Side-chain replacements in a nanobody directed at an SH3 domain-containing protein

The surface that the nanobody covers on its target, an SH3 domain-containing protein, is formed mainly by strands and the loops around them. It combines tryptophans, prolines and aliphatic side chains with a scattering of acidic and basic groups. All structures and outcomes described here are computed, so no statement about binding rests on a measurement.

The target sequence, which may be one domain of the protein, is: MEYKVVKEYQDAPDSPIQVVTGEVLDFVEESDPKGDWANWVLCRGNNKQGWVPKQILDIDAGAVTVLEDYTAVEHSLKLGEQVVKIYELNGWIWCRKLDSSEQEAWAPLNHLVSI

The starting nanobody, of 120 residues, is: EVQLVESGGGLVQAGGSLRLSCAASGFTVSSHAMWWYRQAPGKEREWVAAIYKGGSTYYADSVKGRFTISRDNSKNTVYLQMNSLKPEDTAVYYCNVLFPPGSEPLGEYWGQGTQVTVSS

Computed backbone of the complex, before any changes:
Amino acid sequence: MEYKVVKEYQDAPDSPIQVVTGEVLDFVEESDPKGDWANWVLCRGNNKQGWVPKQILDIDAGAVTVLEDYTAVEHSLKLGEQVVKIYELNGWIWCRKLDSSEQEAWAPLNHLVSI
Amino acid sequence: EVQLVESGGGLVQAGGSLRLSCAASGFTVSSHAMWWYRQAPGKEREWVAAIYKGGSTYYADSVKGRFTISRDNSKNTVYLQMNSLKPEDTAVYYCNVLFPPGSEPLGEYWGQGTQVTVSS
């Protein structure tokens, strides 16, 4: 399914968190469950930090164990760019740009419209 | 509309102290995790200190016991008190926030940085 960018996004993290199955990190906080989004956990590891989908974490008190590999890499989005959805999670799509880039990354659905 | 403005850097002799400030606008600092990073010439940017929503703090080993991160919620400002400064602390210091996915604002924001130079 193809989408078109209708709102720019230039604020992608410089060093997006990457985690692997079985990794244990510190639990810092959960996203606001009443907001427009839910199911993200701020995790802290050795020289890394970032938001990770709660669905892939086993949370126990002050720690999380990662249940599957995850990377938080995001696209920078310019108006009118087009992307192909691979799958969707928590209001984001893992996607590839149609301009022949092989890079896969996250894009926020609220900056996109289906075409 | 998110803006982070660092100040308080300067030239100081080894063993001295500085306090950095990060004035924030467009969001409430007490509602988010906030970080200080630094970048020395020819090196990658490295994490220094964090203050979390609940007020707990966390430090890189290289600065633990010498640096203190704090905030003043009435001024919407985060501070980094740097004591017992060493020449290896010489760097540009950056304030940082990373918003939850799907939030408004969205993404990661940096200030322009403030230079700290520690002479031997």
């Amino acid at each position: 399914m193809e989408y078109k960018v209708v709102k720019e996004y230039q604020d992608a993290p410089d060093s997006p968190i990457q985690v692997v199955t079985g990794e244990v990190l510190d639990f810092v906080e959960e996203s606001d469950p009443k907001g427009d989004w839910a199911n993200w956990v701020l995790c802290r590891g050795n020289n890394k930090q970032g938001w990770v989908p709660k669905q892939i974490l086993d949370i126990d008190a002050g720690a999380v164990t990662v249940l599957e590999d995850y990377t938080a890499v995001e696209h920078s989005l310019k108006l009118g760019e087009q992307v192909v959805k691979i799958y969707e999670l928590n209001g984001w799509i893992w996607c590839r740009k149609l301009d022949s880039s092989e890079q896969e990354a996250w894009a926020p659905l609220n900056h996109l419209v289906s075409i | 509309e998110v803006q982070l403005v660092e100040s308080g850097g300067g030239l100081v002799q080894a063993g001295g102290s500085l306090r950095l400030s990060c004035a924030a606008s467009g969001f409430t600092v007490s509602s988010h995790a906030m970080w200080w990073y630094r970048q020395a010439p020819g090196k990658e940017r490295e994490w220094v200190a964090a203050i979390y929503k609940g007020g707990s703090t966390y430090y890189a080993d290289s600065v633990k016991g010498r640096f203190t991160i704090s905030r003043d919620n009435s001024k919407n400002t985060v501070y980094l008190q740097m004591n017992s400064l060493k020449p290896e602390d010489t760097a540009v210091y950056y304030c940082n926030v990373l918003f939850p996915p799907g939030s408004e604002p969205l993404g990661e924001y940096w200030g322009q940085g403030t230079q700290v130079t520690v002479s031997s």

Residues are numbered sequentially along each chain, without an antibody numbering scheme. Each variant carries one replacement in the binder and is compared with the reference, the best design up to that point, which is initially the starting nanobody.

(1) Tyr109→Phe, in CDR3, increases predicted affinity. The tyrosine rests against target Asp11 and forms a hydrogen bond with it, whereas phenylalanine keeps only the packing contact. The ring therefore seems more useful than its hydroxyl, perhaps because the bond does not repay the cost of removing water from the polar groups. This variant becomes the reference, and Phe109 is carried forward.

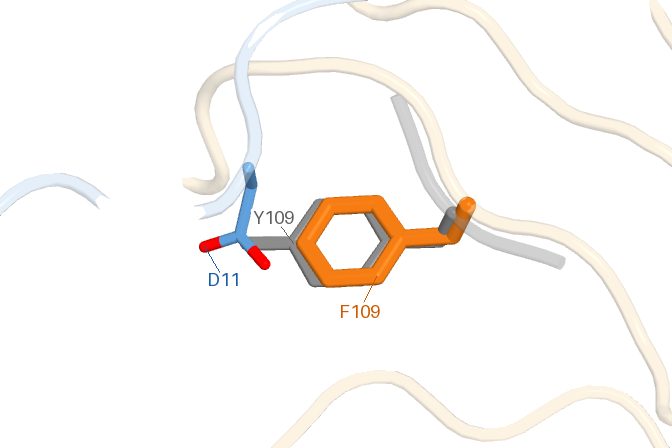
Tyr109→Phe beside target Asp11, with the old side chain in gray, the new one in orange and target residues in blue, as in all the close-ups. Dashes in these pictures mark polar contacts in a single prediction; the description keeps to bonds found in a majority of the models.

(2) With Pro101→Ile, also in CDR3, predicted affinity decreases sharply. The proline lies against target Trp40, Trp51 and Trp92, but the isoleucine variant cannot be placed reliably on the target, so its contacts are unknown. Proline rings stack well on aromatic faces and also restrict the backbone. Isoleucine preserves the hydrophobicity while probably supplying neither the same shape nor the same rigidity.

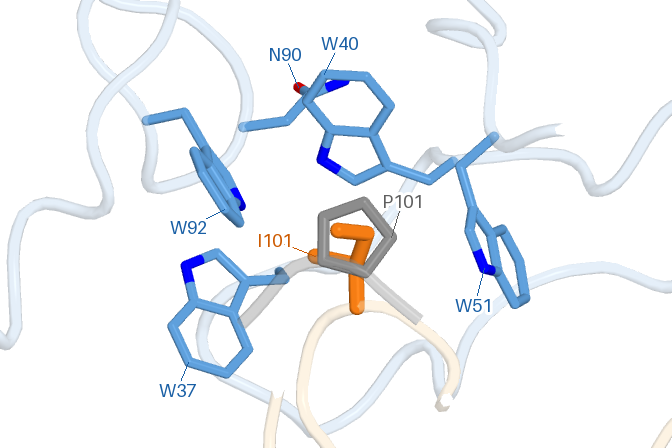
Pro101→Ile with target Trp37, Trp40, Trp51, Asn90 and Trp92.

(3) Predicted affinity decreases when CDR2 receives Tyr58→Glu. The tyrosine lies against target Arg44. Glutamate stays in contact with this arginine and forms a salt bridge with it, but also brings a negative charge close to target Asp26. That repulsion and the loss of the aromatic face may together outweigh the new ion pair.

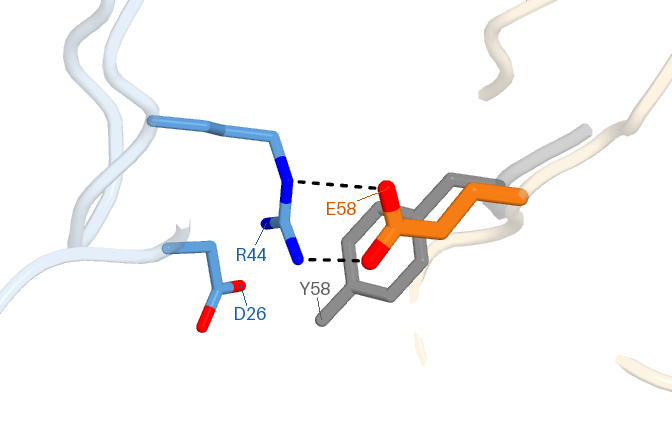
Tyr58→Glu with target Asp26 and Arg44.

(4) Tyr52→Phe, in CDR2, produces a large decrease in predicted affinity. In the reference, Tyr52 contacts target Val28 and Arg44 and is hydrogen-bonded to the arginine; with phenylalanine, the model of the complex becomes uncertain. Only the hydroxyl has been removed, which suggests that its hydrogen bonding helps to locate CDR2. The same chemical change thus has opposite effects at binder positions 52 and 109.

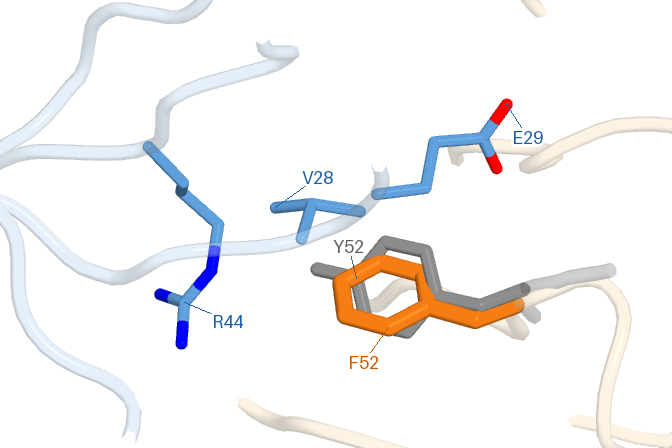
Tyr52→Phe with target Val28, Glu29 and Arg44.

(5) For Leu106→Tyr, in CDR3, predicted affinity decreases steeply. The leucine sits against a largely nonpolar patch made by target Tyr9, Trp92 and Pro108. No dependable arrangement emerges for the tyrosine variant. A long, flat ring with a polar tip may be unable to follow a surface that suits the compact branch of leucine.

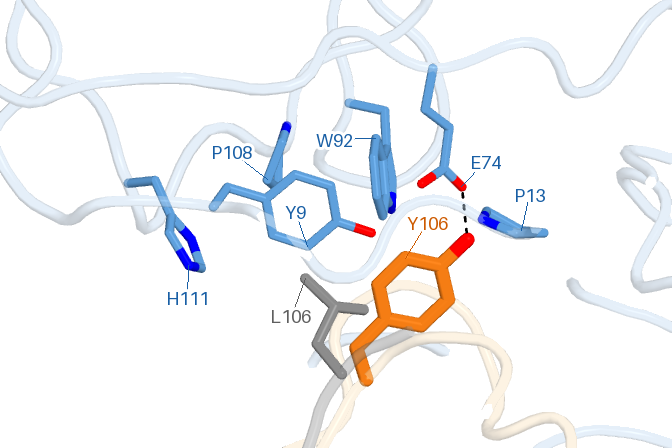
Leu106→Tyr with target Tyr9, Pro13, Glu74, Trp92, Pro108 and His111.

(6) Pro100→Ile decreases predicted affinity by a wide margin. This CDR3 proline touches target Trp51 in the reference, and the position of the nanobody is unresolved once it is replaced. Besides providing that contact, Pro100 forms a stiff two-residue segment with binder Pro101, and isoleucine may loosen the loop just where it meets the tryptophans.

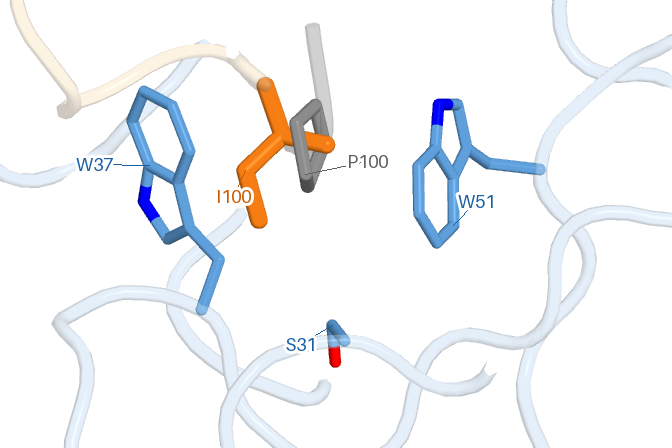
Pro100→Ile with target Ser31, Trp37 and Trp51.

(7) A large decrease in predicted affinity follows Leu98→Phe, near the beginning of CDR3. The leucine side chain contacts target Pro13 and Trp51, and its backbone forms a hydrogen bond with Trp51. The phenylalanine variant yields no trustworthy complex. One plausible reading is that the ring needs more room than is available and disturbs both the packing and the backbone bond.

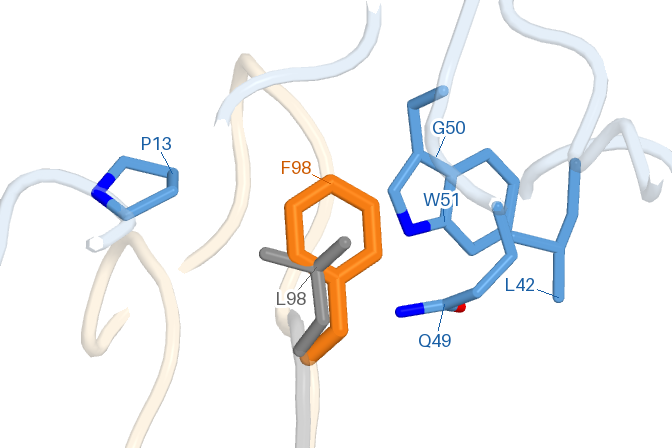
Leu98→Phe overlaid on the reference pose, with target Pro13, Leu42, Gln49, Gly50 and Trp51.

(8) Tyr58→Gln decreases predicted affinity. Glutamine exchanges the packing of tyrosine against target Arg44 for a hydrogen bond to the same residue. Because it is neutral, repulsion from target Asp26 cannot be the whole explanation for the losses at this position. Glutamate and glutamine both lack the ring, whose broad face probably suits the flat, positively charged end of the arginine.

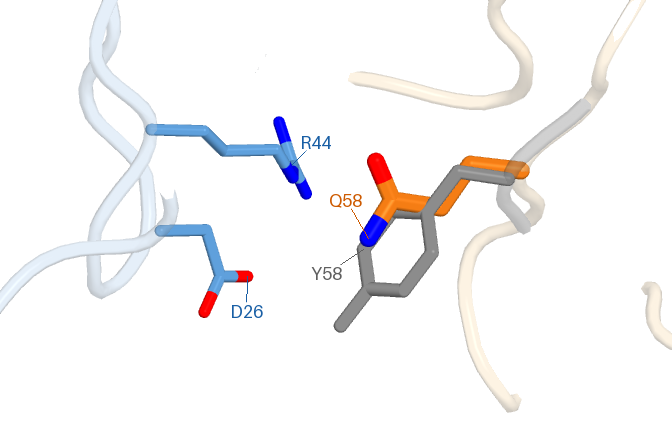
Tyr58→Gln with target Asp26 and Arg44.

(9) When Leu98→Asn is introduced, predicted affinity decreases greatly. The leucine contacts with target Pro13 and Trp51 have no reliable counterpart, since the variant cannot be docked with confidence. Asparagine resembles leucine in outline but is polar, so excess bulk is an unlikely cause here. The site appears to need a hydrocarbon surface as well as a suitable size.

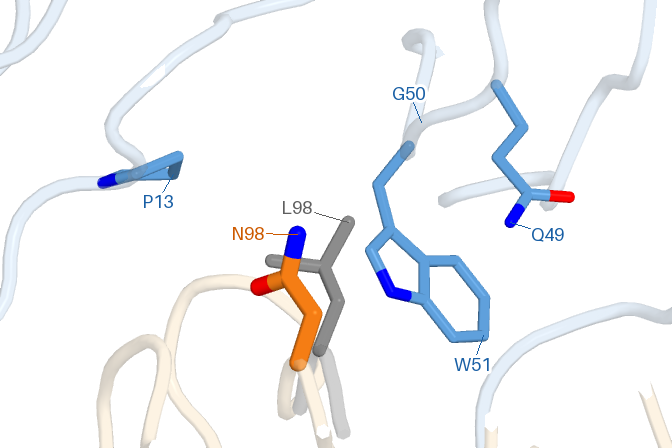
Leu98→Asn with target Pro13, Gln49, Gly50 and Trp51.

(10) Leu98→Val also brings a large decrease in predicted affinity, and the binding geometry is again indeterminate. Valine is nonpolar, but it is one carbon shorter and branches next to the backbone. It may fail to reach both target Pro13 and Trp51, or may strain the segment that is hydrogen-bonded to Trp51. Hydrophobicity alone seems insufficient.

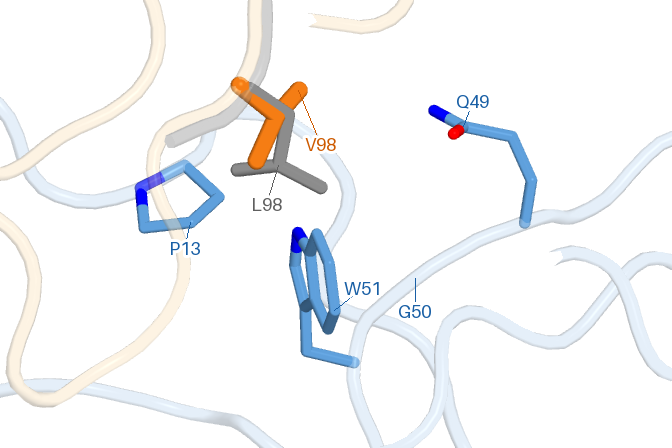
Leu98→Val superimposed on the reference pose, with target Pro13, Gln49, Gly50 and Trp51.

(11) Gly102→Thr, in CDR3, leaves predicted affinity essentially unchanged. The glycine forms a backbone hydrogen bond with target Trp37, while threonine instead lies against that tryptophan. The two interactions may be of similar value, and the loop evidently has room for a small side chain here. The reference is retained, still with glycine.

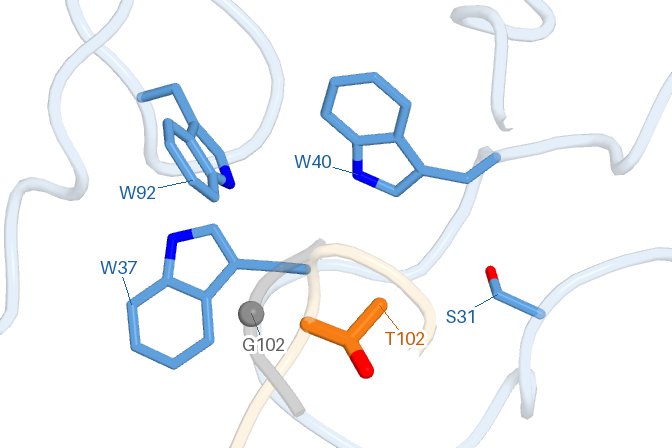
Gly102→Thr with target Ser31, Trp37, Trp40 and Trp92.

(12) Predicted affinity decreases markedly with Phe99→Val, in CDR3. The phenylalanine only grazes target Trp51, yet the valine variant has no well-defined position on the target. So slight a contact does not explain the result. Phe99 may support the fold of the loop between binder Leu98 and the two prolines, although this remains a conjecture.

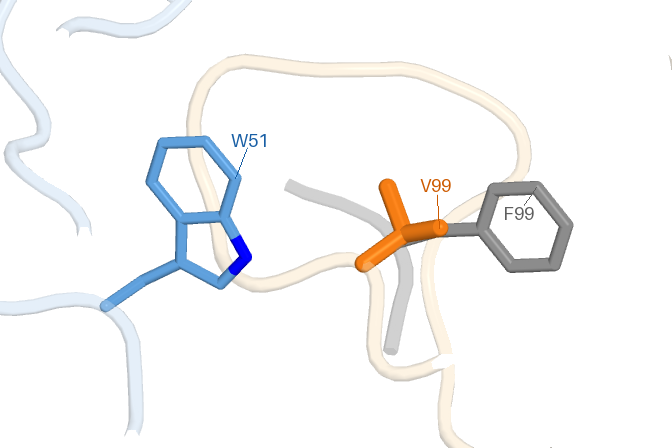
Phe99→Val overlaid on the reference pose, with target Trp51.

(13) Pro100→Tyr leads to a large decrease in predicted affinity. An aromatic ring could in principle stack on target Trp51, which the proline contacts, but no credible model of the complex is obtained. With isoleucine and tyrosine faring alike, the likely requirement is the small size of proline, its hold on the backbone, or both.

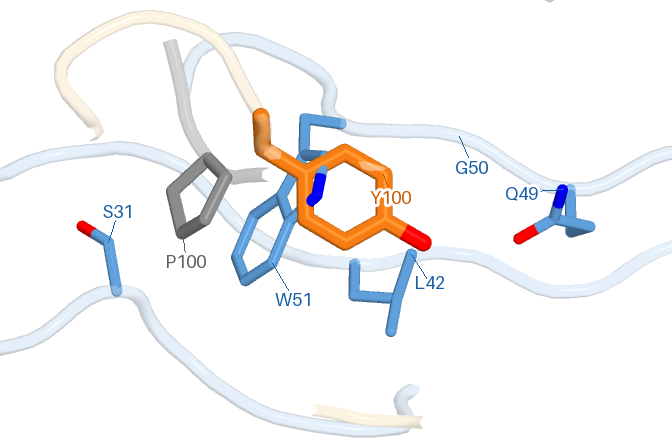
Pro100→Tyr placed on the reference pose, with target Ser31, Leu42, Gln49, Gly50 and Trp51.

(14) With Leu106→Phe, predicted affinity decreases heavily. The leucine contacts target Tyr9, Trp92 and Pro108, whereas the placement of the phenylalanine variant is too uncertain to interpret. Since phenylalanine has no hydroxyl, the earlier result with tyrosine is unlikely to arise from polarity alone. The size or flatness of the ring is the more probable obstacle.

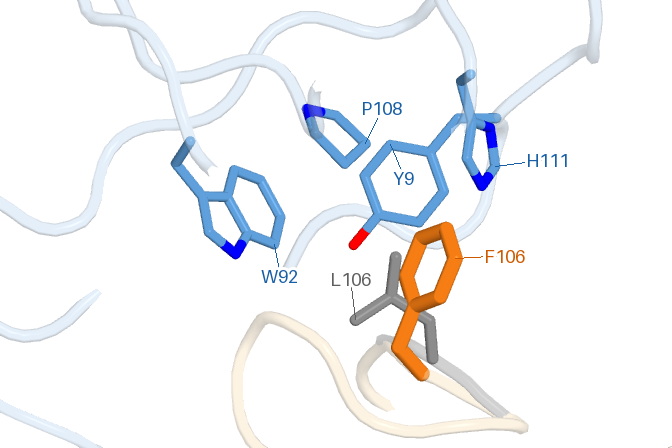
Leu106→Phe superimposed on the reference pose, with target Tyr9, Trp92, Pro108 and His111.

(15) Tyr58→Arg causes a large decrease in predicted affinity. Like tyrosine, the arginine contacts target Arg44, but it now places two positive charges together, while also forming a salt bridge with target Asp26. This mirrors the glutamate variant: either charge attracts one member of the target pair and repels the other. The greater loss here may reflect repulsion from the very residue against which the side chain lies, added to the absence of the ring.

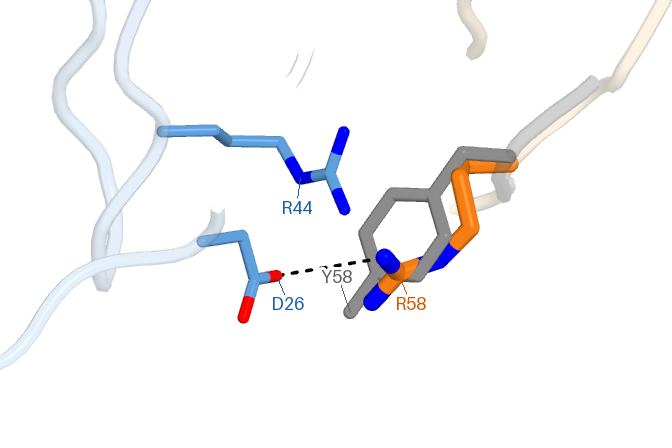
Tyr58→Arg with target Asp26 and Arg44.

(16) Leu98→Tyr strongly decreases predicted affinity. The variant settles into no reliable orientation, so nothing can be said to replace the leucine contacts with target Pro13 and Trp51. Larger, shorter and more polar side chains all give comparable losses at this position, which points to a close match between leucine and its surroundings.

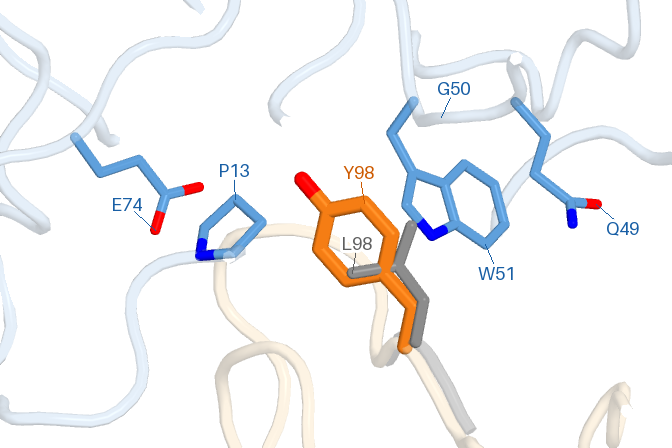
Leu98→Tyr with target Pro13, Gln49, Gly50, Trp51 and Glu74.

(17) On making Leu106→His, predicted affinity decreases by a large amount. Here the new contacts can be examined: histidine keeps the contact with target Tyr9 and reaches target His111, but loses those that leucine makes with target Trp92 and Pro108. Together with the tyrosine and phenylalanine variants, this suggests that planar rings fit the patch less well than a branched aliphatic group.

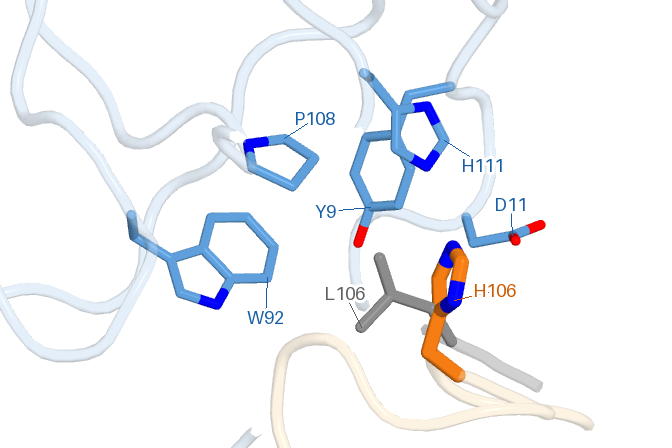
Leu106→His with target Tyr9, Asp11, Trp92, Pro108 and His111.

(18) A steep decrease in predicted affinity accompanies Pro101→Ser. The proline contacts target Trp40, Trp51 and Trp92, and without it the complex is once more poorly defined. Serine is small, polar and flexible, while the isoleucine tried earlier is bulky and nonpolar. Their shared outcome implicates the proline ring itself, as a stacking partner or as a backbone restraint.

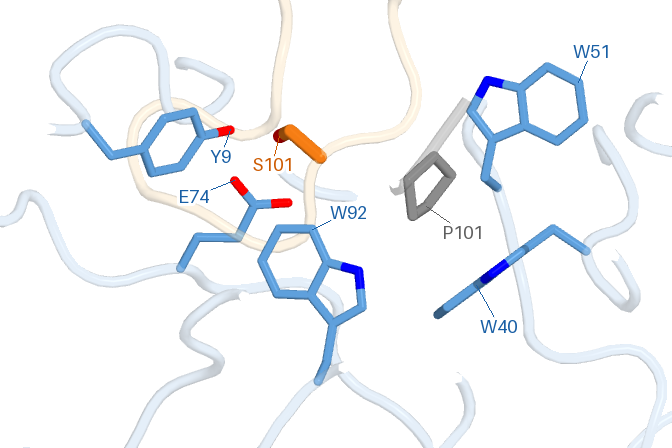
Pro101→Ser overlaid on the reference pose, with target Tyr9, Trp40, Trp51, Glu74 and Trp92.

(19) Gly102→Asp gives a large increase in predicted affinity. The backbone hydrogen bond from glycine to target Trp37 is lost, and aspartate instead forms a hydrogen bond with target Ser31 and rests against target Pro33 and Trp40. Elsewhere, binder Lys53 in CDR2 gains a backbone hydrogen bond to target Glu29. Threonine at this position contacts Trp37 without benefit, so the gain probably comes from engaging the Ser31 loop and from the accompanying adjustment of the interface. This variant becomes the reference.

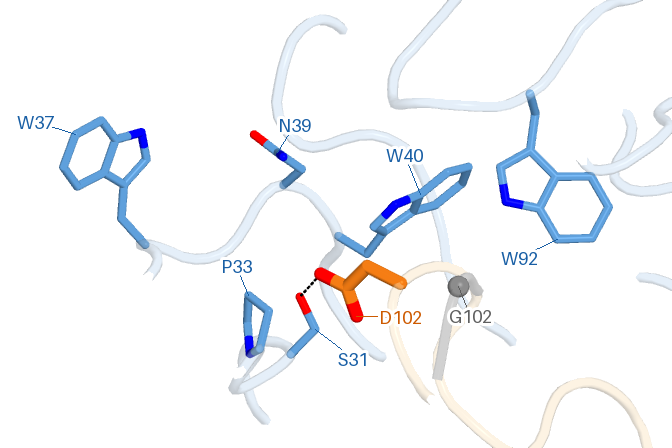
Gly102→Asp with target Ser31, Pro33, Trp37, Asn39, Trp40 and Trp92.

The best design overall therefore carries Tyr109→Phe/Gly102→Asp. Its predicted affinity is much higher than that of the starting nanobody, and its interface is modelled with confidence.

Its sequence is: EVQLVESGGGLVQAGGSLRLSCAASGFTVSSHAMWWYRQAPGKEREWVAAIYKGGSTYYADSVKGRFTISRDNSKNTVYLQMNSLKPEDTAVYYCNVLFPPDSEPLGEFWGQGTQVTVSS

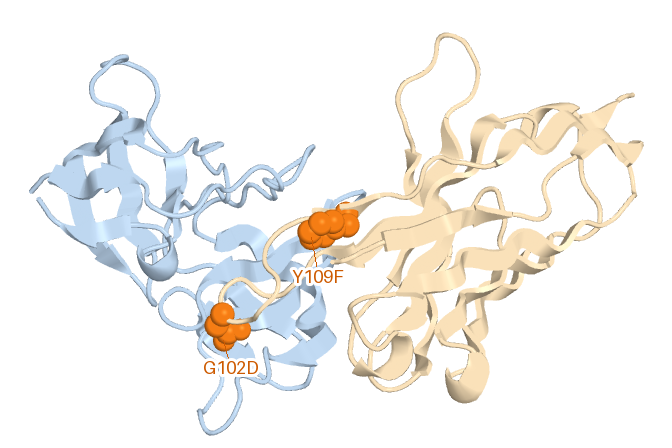
The whole final complex, with the target in pale blue, the binder in pale orange and the side chains that differ from the start as orange spheres.

The predictions favor a binder whose CDR3 fits closely against the aromatic residues of the target. They call for proline at binder position 101 against target Trp40, Trp51 and Trp92, and another proline at 100 beside Trp51. Leucine is preferred at 98, against target Pro13 and Trp51, and at 106, against target Tyr9, Trp92 and Pro108. Phenylalanine at 99 is favored over valine despite its minimal direct contact.

Around this core, the preferred side chains are aspartate at 102, within hydrogen-bonding reach of target Ser31, and phenylalanine at 109 against target Asp11. In CDR2, target Arg44 is best served by two tyrosines, one offering its hydroxyl at 52 and the other its ring at 58. The final model also has salt bridges from binder Arg45 to target Asp14 and from binder Glu104 to target Lys7, and contacts from binder Trp35 to target Leu42 and Gln49, but no variant tests their contribution.

The predictions argue against replacing either proline, putting aromatic rings in place of either leucine, shortening Leu98 or making it polar, and removing the hydroxyl of Tyr52. They also disfavor exchanging the ring at 58 for a charged or amide side chain, even when the exchange creates a salt bridge or a hydrogen bond.